Fitting a nanobody to a DUF2087 domain

This site on a DUF2087 domain-containing protein from Alphaproteobacteria poses a problem of mixed chemistry. Hydrophobic side chains lie among acidic and basic ones, across helices and loops, so a binder must cover nonpolar surface while accommodating the charges beside it. All structures and binding effects here come from computation, and none has been measured.

The target sequence is: MSGLISEDGVVTRWPSRAADKTLVLDFLATKFEAGRDYAEREVNDILKRHHSFGDWALLRRELVESGRLQRDARVGRYWAPAPTS

The starting nanobody is: QVKLEESGGGLVQAGGSLRLSCAASGRTSSIGIMGWFRQTPGKERELVAAINWNSGTTHYADSVKGRFTISRDNAKSTVYLQMNSLKPEDTAVYYCAAFVYGAPYPYWGPGTQVTVSS

This is the structural model for those sequences.
């Protein structure tokens, strides 16, 4: 598997270059509907379907820290912010 | 539903250039990423280049860095791949792909053949 994102829409590795990390996170963000509320298990299940290296906790953290997902840790809920115009 | 159509493929000698276009139609407002993949017989399609539709951030496979440039024209819902310094190993069917918010799988165009002769 040589490509960063496979033909089936699966991220094949967590890359070292910052620009490649940005592409991975932008791609994974497309898997969430804007404004929909997700439980942590639902986020994990989506991430498990779209990457192949078994580290959905890393990817979830990166999505939250970058603002691509929002999180309320007190209730364990996630949502994708609505895209600006 | 997004529909994609590639153009610009053909036969070119090694060292030459081609420019591919991919026009998107339908529900294009939800496109997040556009990209180009290529495929040789018996192998999976491999990512060549991708661009974030909104930010313009790009990514390239190592094999094409410095030779290929992806760009977009959001007003025309079109992505381009400028391919310079072509090599025989670049010979493949090139597919346009669109990754759409909320969709689990990408949309694909029918593909365009690029053949680089020595």

Residues are numbered sequentially along each chain, without an antibody numbering scheme. Each variant is built on, and compared with, the best design so far, called the reference. Replacements are always in the binder.

1. Q: The binder's F99, in CDR3, packs against the target's F27. What does F99R do? A: The modelled interaction gets much weaker, and no reliable pose emerges. A charged group probably makes a poor substitute for an aromatic ring against this hydrophobic helix residue. The starting design remains the reference.

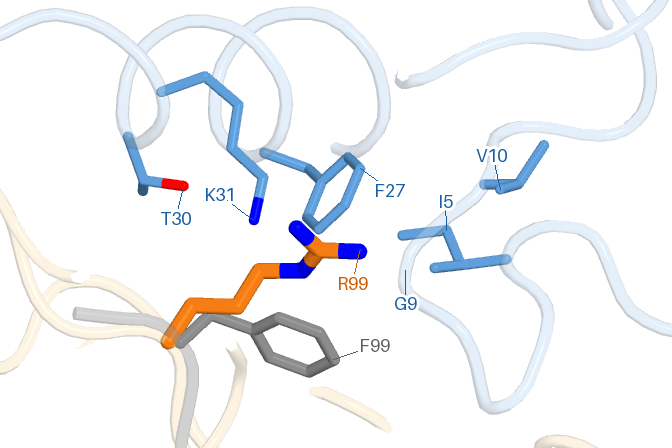
F99R laid onto the earlier pose near target I5, F27 and T30, with the old side chain gray, the new one orange and target residues blue. Only one of the repeated predictions is pictured each time, with dashes for its possible hydrogen bonds; the discussion ignores those that don't recur across predictions.

2. Q: Y101 in CDR3 rests on the target's A29 and T30. How does Y101W fare? A: It is predicted to bind more weakly and is dropped. Tryptophan keeps both contacts and reaches the target's P83, so the contacts alone do not explain the loss.

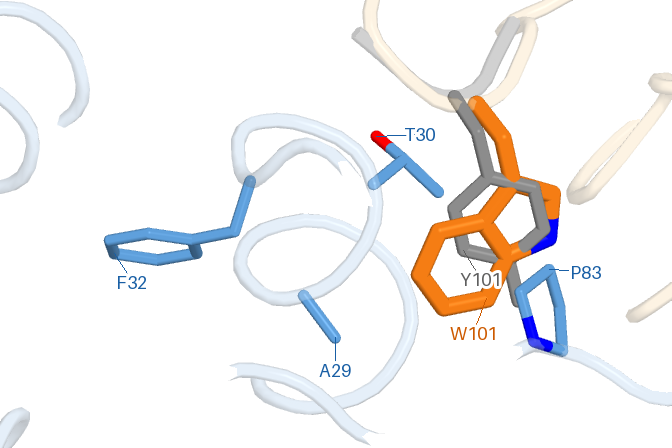
Y101W beside target A29, T30 and P83.

3. Q: G102 in CDR3 forms a backbone-to-backbone hydrogen bond with the target's T30. What follows from G102R? A: A large predicted loss rules it out. The bond survives and arginine lies against the target's E33, but forms no salt bridge. Binder F99 gains target I5, while binder E44 and Y101 lose their packing on target E7 and A29, respectively. The new charge may be poorly compensated here.

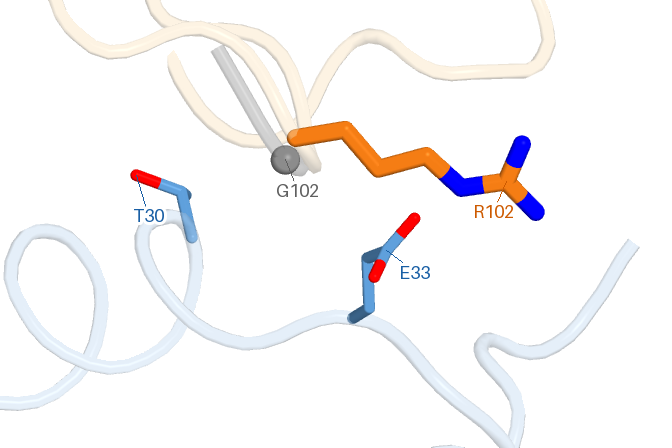
G102R beside target T30 and E33.

4. Q: S29 in CDR1 has no steady target contact, and G102 bonds to the target's T30 backbone. What about S29F/G102L? A: The pair is predicted to boost binding and becomes the reference. F29 makes no steady contact either, while L102 keeps the bond and packs against target F32 and E33. Binder F99 gains target I5, although Y101 leaves target A29 and P104 loses its backbone bond to target K31. Leucine's nonpolar packing is a plausible cause, but neither replacement is tested alone.

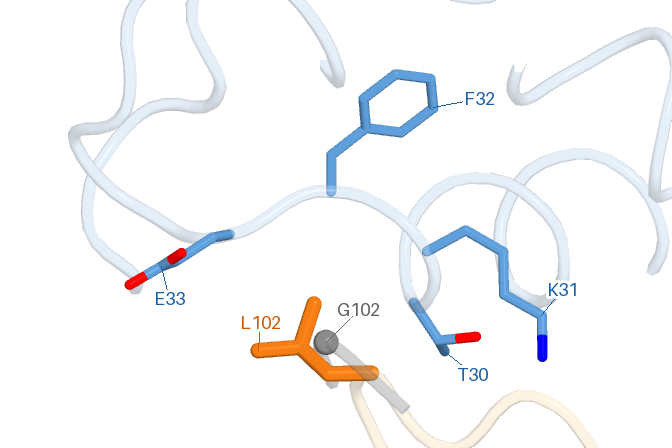
G102L beside target T30, K31, F32 and E33.

5. Q: I51 in CDR2 grazes the target's L23, and L102 covers its F32 and E33. How does I51L/L102D compare? A: It is expected to be a much weaker binder and is discarded. L51 has no steady contact. D102 keeps the T30 bond and adds one to the target's E33 backbone, but loses F32. Placing an acid beside E33 is probably costly, though I51L may contribute.

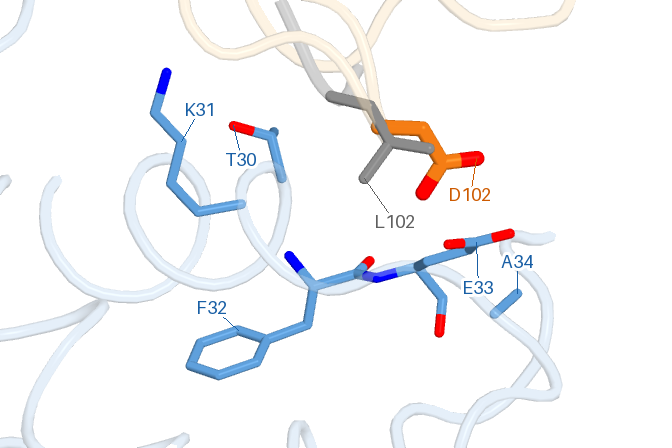
L102D beside target T30, F32 and E33.

6. Q: T58 in CDR2 only brushes the target's A19 and D20. What is the effect of T58V? A: Predicted binding is essentially unchanged, so the reference stays. Valine brushes the same residues, suggesting that the threonine hydroxyl does little at this edge of the interface.

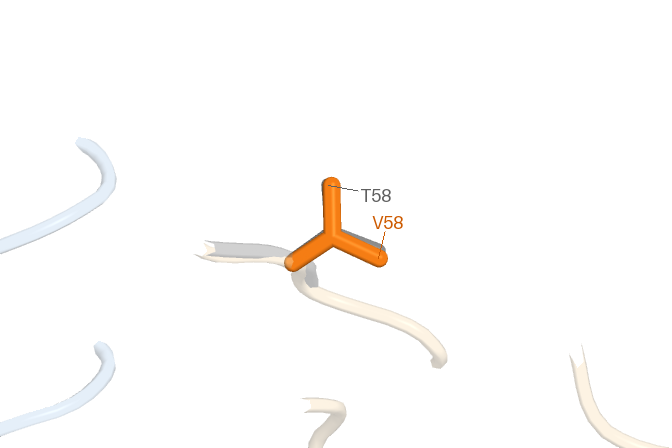
T58V, with no target residue close enough to draw.

7. Q: F99 now packs against the target's I5 and F27. What happens with F99I? A: The modelled interaction holds about level, and F99 is retained. Isoleucine keeps F27 and trades I5 for T30. Elsewhere, binder P106 gains target G9, while binder F37 and H59 lose target S6 and L4. Hydrophobic character seems to matter more here than an aromatic ring.

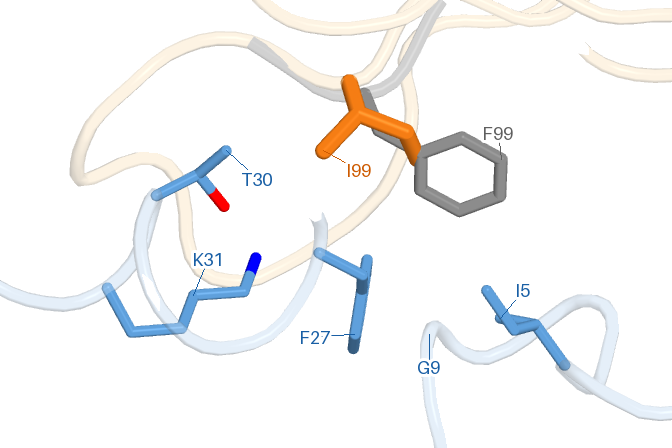
F99I near target I5, F27 and T30.

8. Q: L102 bonds to the target's T30 and lies against F32 and E33. What does L102H do? A: It is predicted to diminish binding, so leucine stays. Histidine preserves the backbone bond and the E33 contact but gives up F32. Its polar ring probably suits that spot less well than an aliphatic side chain.

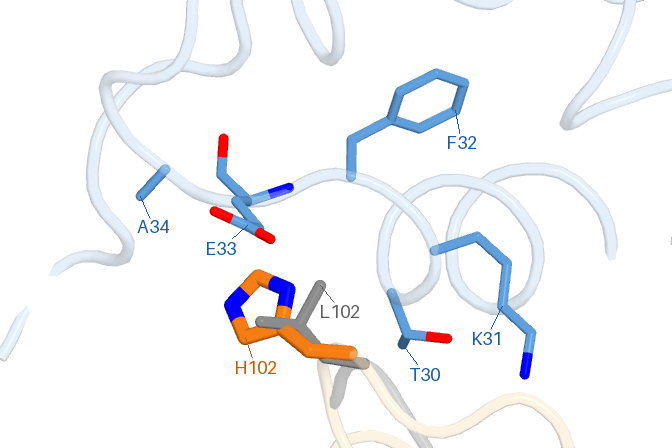
L102H near target T30, F32 and E33.

9. Q: G32 in CDR1 skims the target's T30, and F99 packs against its I5 and F27. How does G32N/F99Q fare? A: The modelled interaction gets far weaker, and the pair is rejected. N32 settles against T30, while Q99 keeps F27 but loses I5. Binder I33 and Y101 lose their packing on target D26 and T30, and binder R45 loses its backbone bond to target E7. A polar residue at 99 is a likely culprit, given F99R, but G32N cannot be cleared.

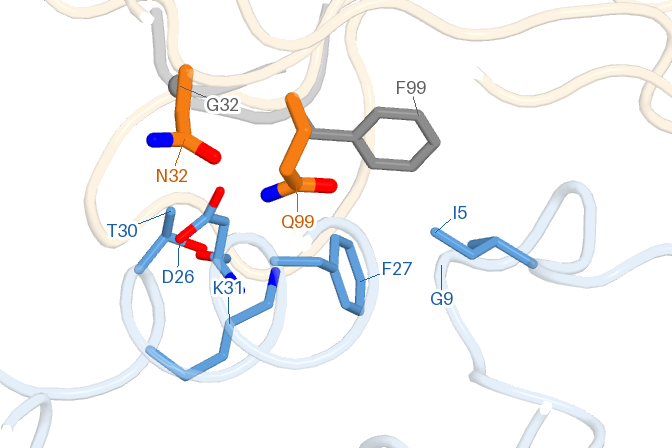
G32N/F99Q near target I5, D26, F27 and T30.

10. Q: A103 in CDR3 makes a backbone hydrogen bond to the target's K31. What comes of A103V? A: There is no appreciable predicted change, and the reference stands. Valine keeps the bond and adds no packing, so its extra carbons apparently find nothing to cover.

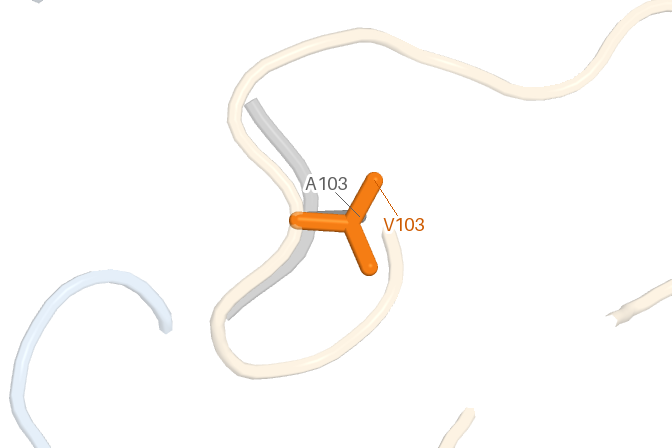
A103V, with no target residue near enough to show.

11. Q: Y101 now packs against the target's T30. How does Y101D compare? A: The result is a predicted loss, and tyrosine stays. Aspartate hardly reaches T30. Reduced packing may be responsible, as may a negative charge near a target stretch that includes D26 and E33.

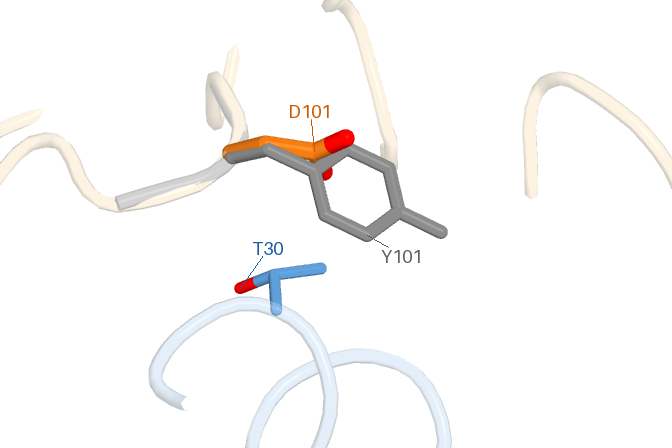
Y101D beside target T30.

12. Q: L102 covers the target's F32 and E33 while bonding to T30. What about L102F? A: This variant is predicted to bind more weakly and is set aside. Phenylalanine keeps those contacts and adds target A34 and P83, so lost contacts are not the explanation. Leucine's size and shape may simply fit better than a rigid ring.

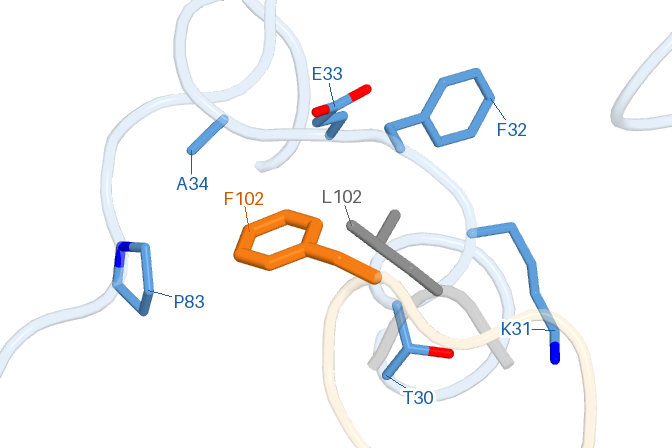
L102F near target F32, E33, A34 and P83.

13. Q: Y101 rests on the target's T30. What does Y101N do? A: Predicted binding stays about the same, leaving the reference in place. Asparagine still packs against T30, so a ring seems unnecessary here. Since asparagine and aspartate are similar in size, the earlier loss with Y101D probably reflects charge.

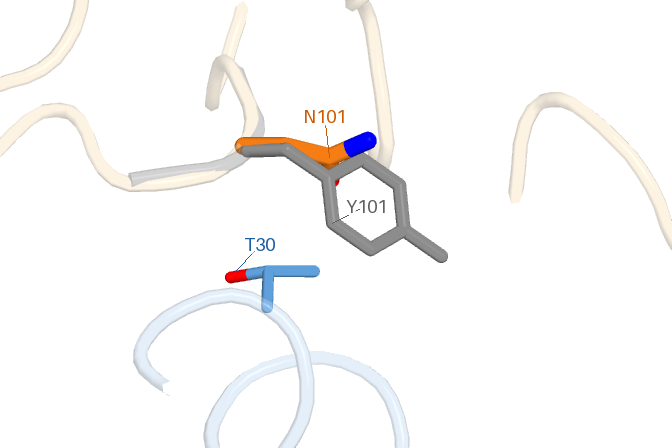
Y101N beside target T30.

14. Q: A103 touches the target through a backbone bond to K31. What follows from A103K? A: A predicted gain makes this the new reference. Lysine keeps the bond without adding a direct contact. Binder Y105 now packs against target D8, while binder R45 loses its backbone bond to target E7. A shift in CDR3 or long-range attraction to the target's acids could help, but the contacts do not settle the cause.

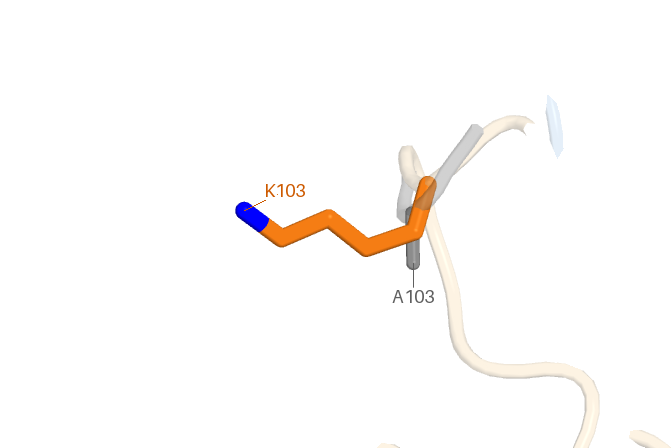
A103K, with no target residue within drawing range.

15. Q: A50 in CDR2 makes only glancing contact with the target's L23. How does A50L fare? A: The modelled interaction gets stronger, and A50L is carried forward. Leucine packs against target I5 and L23, probably filling hydrophobic space that alanine leaves open. Binder H59 gives up L23, but binder L47 gains target G3, R45 regains its E7 bond, and Y101 bonds to the target's A34 backbone.

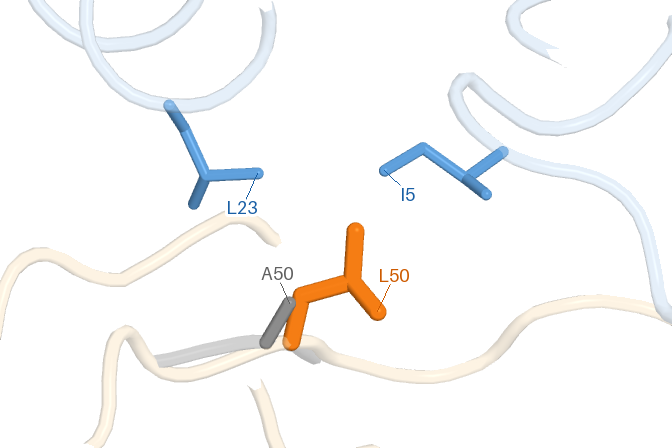
A50L beside target I5 and L23.

16. Q: P106 in CDR3 lies against the target's E7. What is the effect of P106R? A: It is predicted to diminish binding sharply, so proline stays. Arginine packs against target D8 and bonds to its backbone, but binder F99 loses target I5 and G9, and Y101 loses its A34 bond. Proline may hold CDR3 in a shape that supports those contacts.

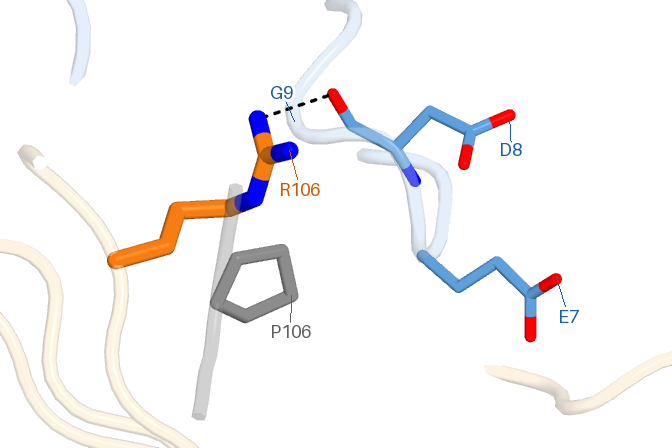
P106R near target E7, D8 and G9.

17. Q: I33 in CDR1 packs against the target's L23 and F27, and N52 in CDR2 hydrogen-bonds to its D26. What happens with I33N/N52D? A: The predicted loss is large, and neither replacement is kept. N33 retains only a faint contact with F27, D52 puts a negative charge next to D26, and binder Y101 loses its A34 bond. Lost hydrophobic packing and charge repulsion are both plausible causes, and their shares cannot be separated.

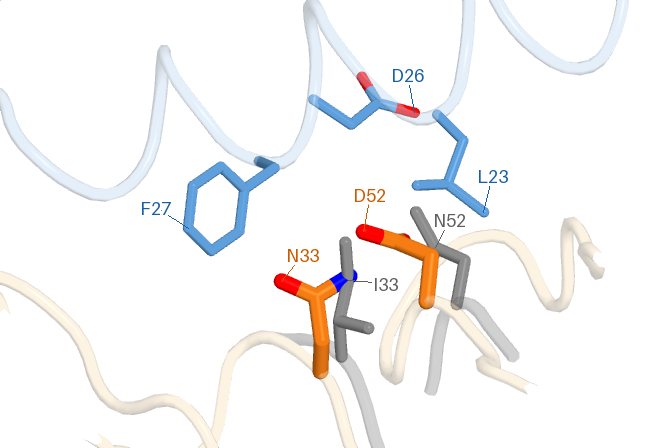
I33N/N52D near target L23, D26 and F27.

18. Q: K103 bonds through its backbone to the target's K31, and P106 lies against its E7. How does K103R/P106M compare? A: It is expected to be a far weaker binder, so the reference stays. R103 loses the bond and merely grazes target T30 and F32, while M106 keeps E7. Binder L102 loses target K31 and F32, and Y101 loses its A34 bond. CDR3 appears to shift, perhaps for lack of proline, though either replacement could be responsible.

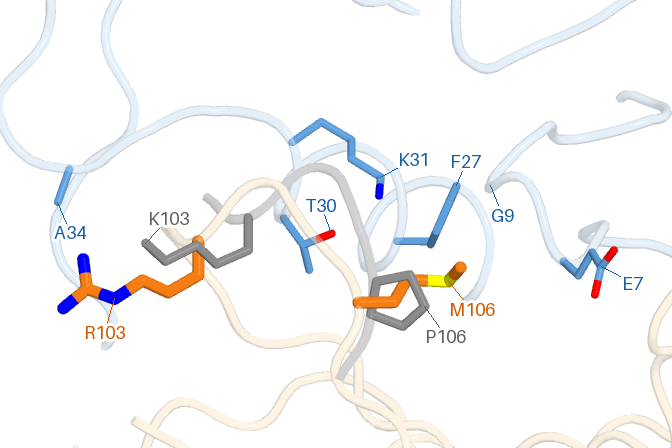
K103R/P106M near target E7, T30 and K31, with the old binder laid onto the new pose.

The best design overall carries S29F/A50L/G102L/A103K. It has a confidently modelled interface and is predicted to bind much more tightly than the start.

Its sequence is: QVKLEESGGGLVQAGGSLRLSCAASGRTFSIGIMGWFRQTPGKERELVALINWNSGTTHYADSVKGRFTISRDNAKSTVYLQMNSLKPEDTAVYYCAAFVYLKPYPYWGPGTQVTVSS

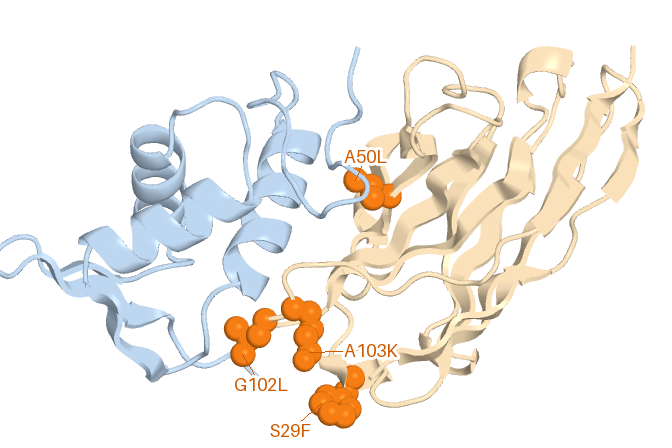
The whole final complex, with the target pale blue, the binder pale orange and side chains that differ from the start as orange spheres.

The predictions favor a hydrophobic center over the target's I5, L23 and F27, supplied by binder I33, L50 and either phenylalanine or isoleucine at 99. Beside it, CDR3 forms backbone bonds with target T30 and K31. Leucine is preferred at 102, against target F32, and lysine at 103, while 101 accepts tyrosine or asparagine in the background tested. Around the center, binder N52 and H59 hydrogen-bond to target D26 and D20, and Y105 to target R49. Framework residues F37, R45 and W108 join P106 around the target's E7.

The predictions argue against arginine at 99, 102 or 106, rings at 102, and tryptophan or aspartate at 101. Evidence from paired replacements also discourages polar residues at 33 and 99, acids at 52 and 102, and removing P106. Added bulk is favored where it meets uncovered hydrophobic surface, as at 50, but extra contacts alone do not ensure a predicted gain.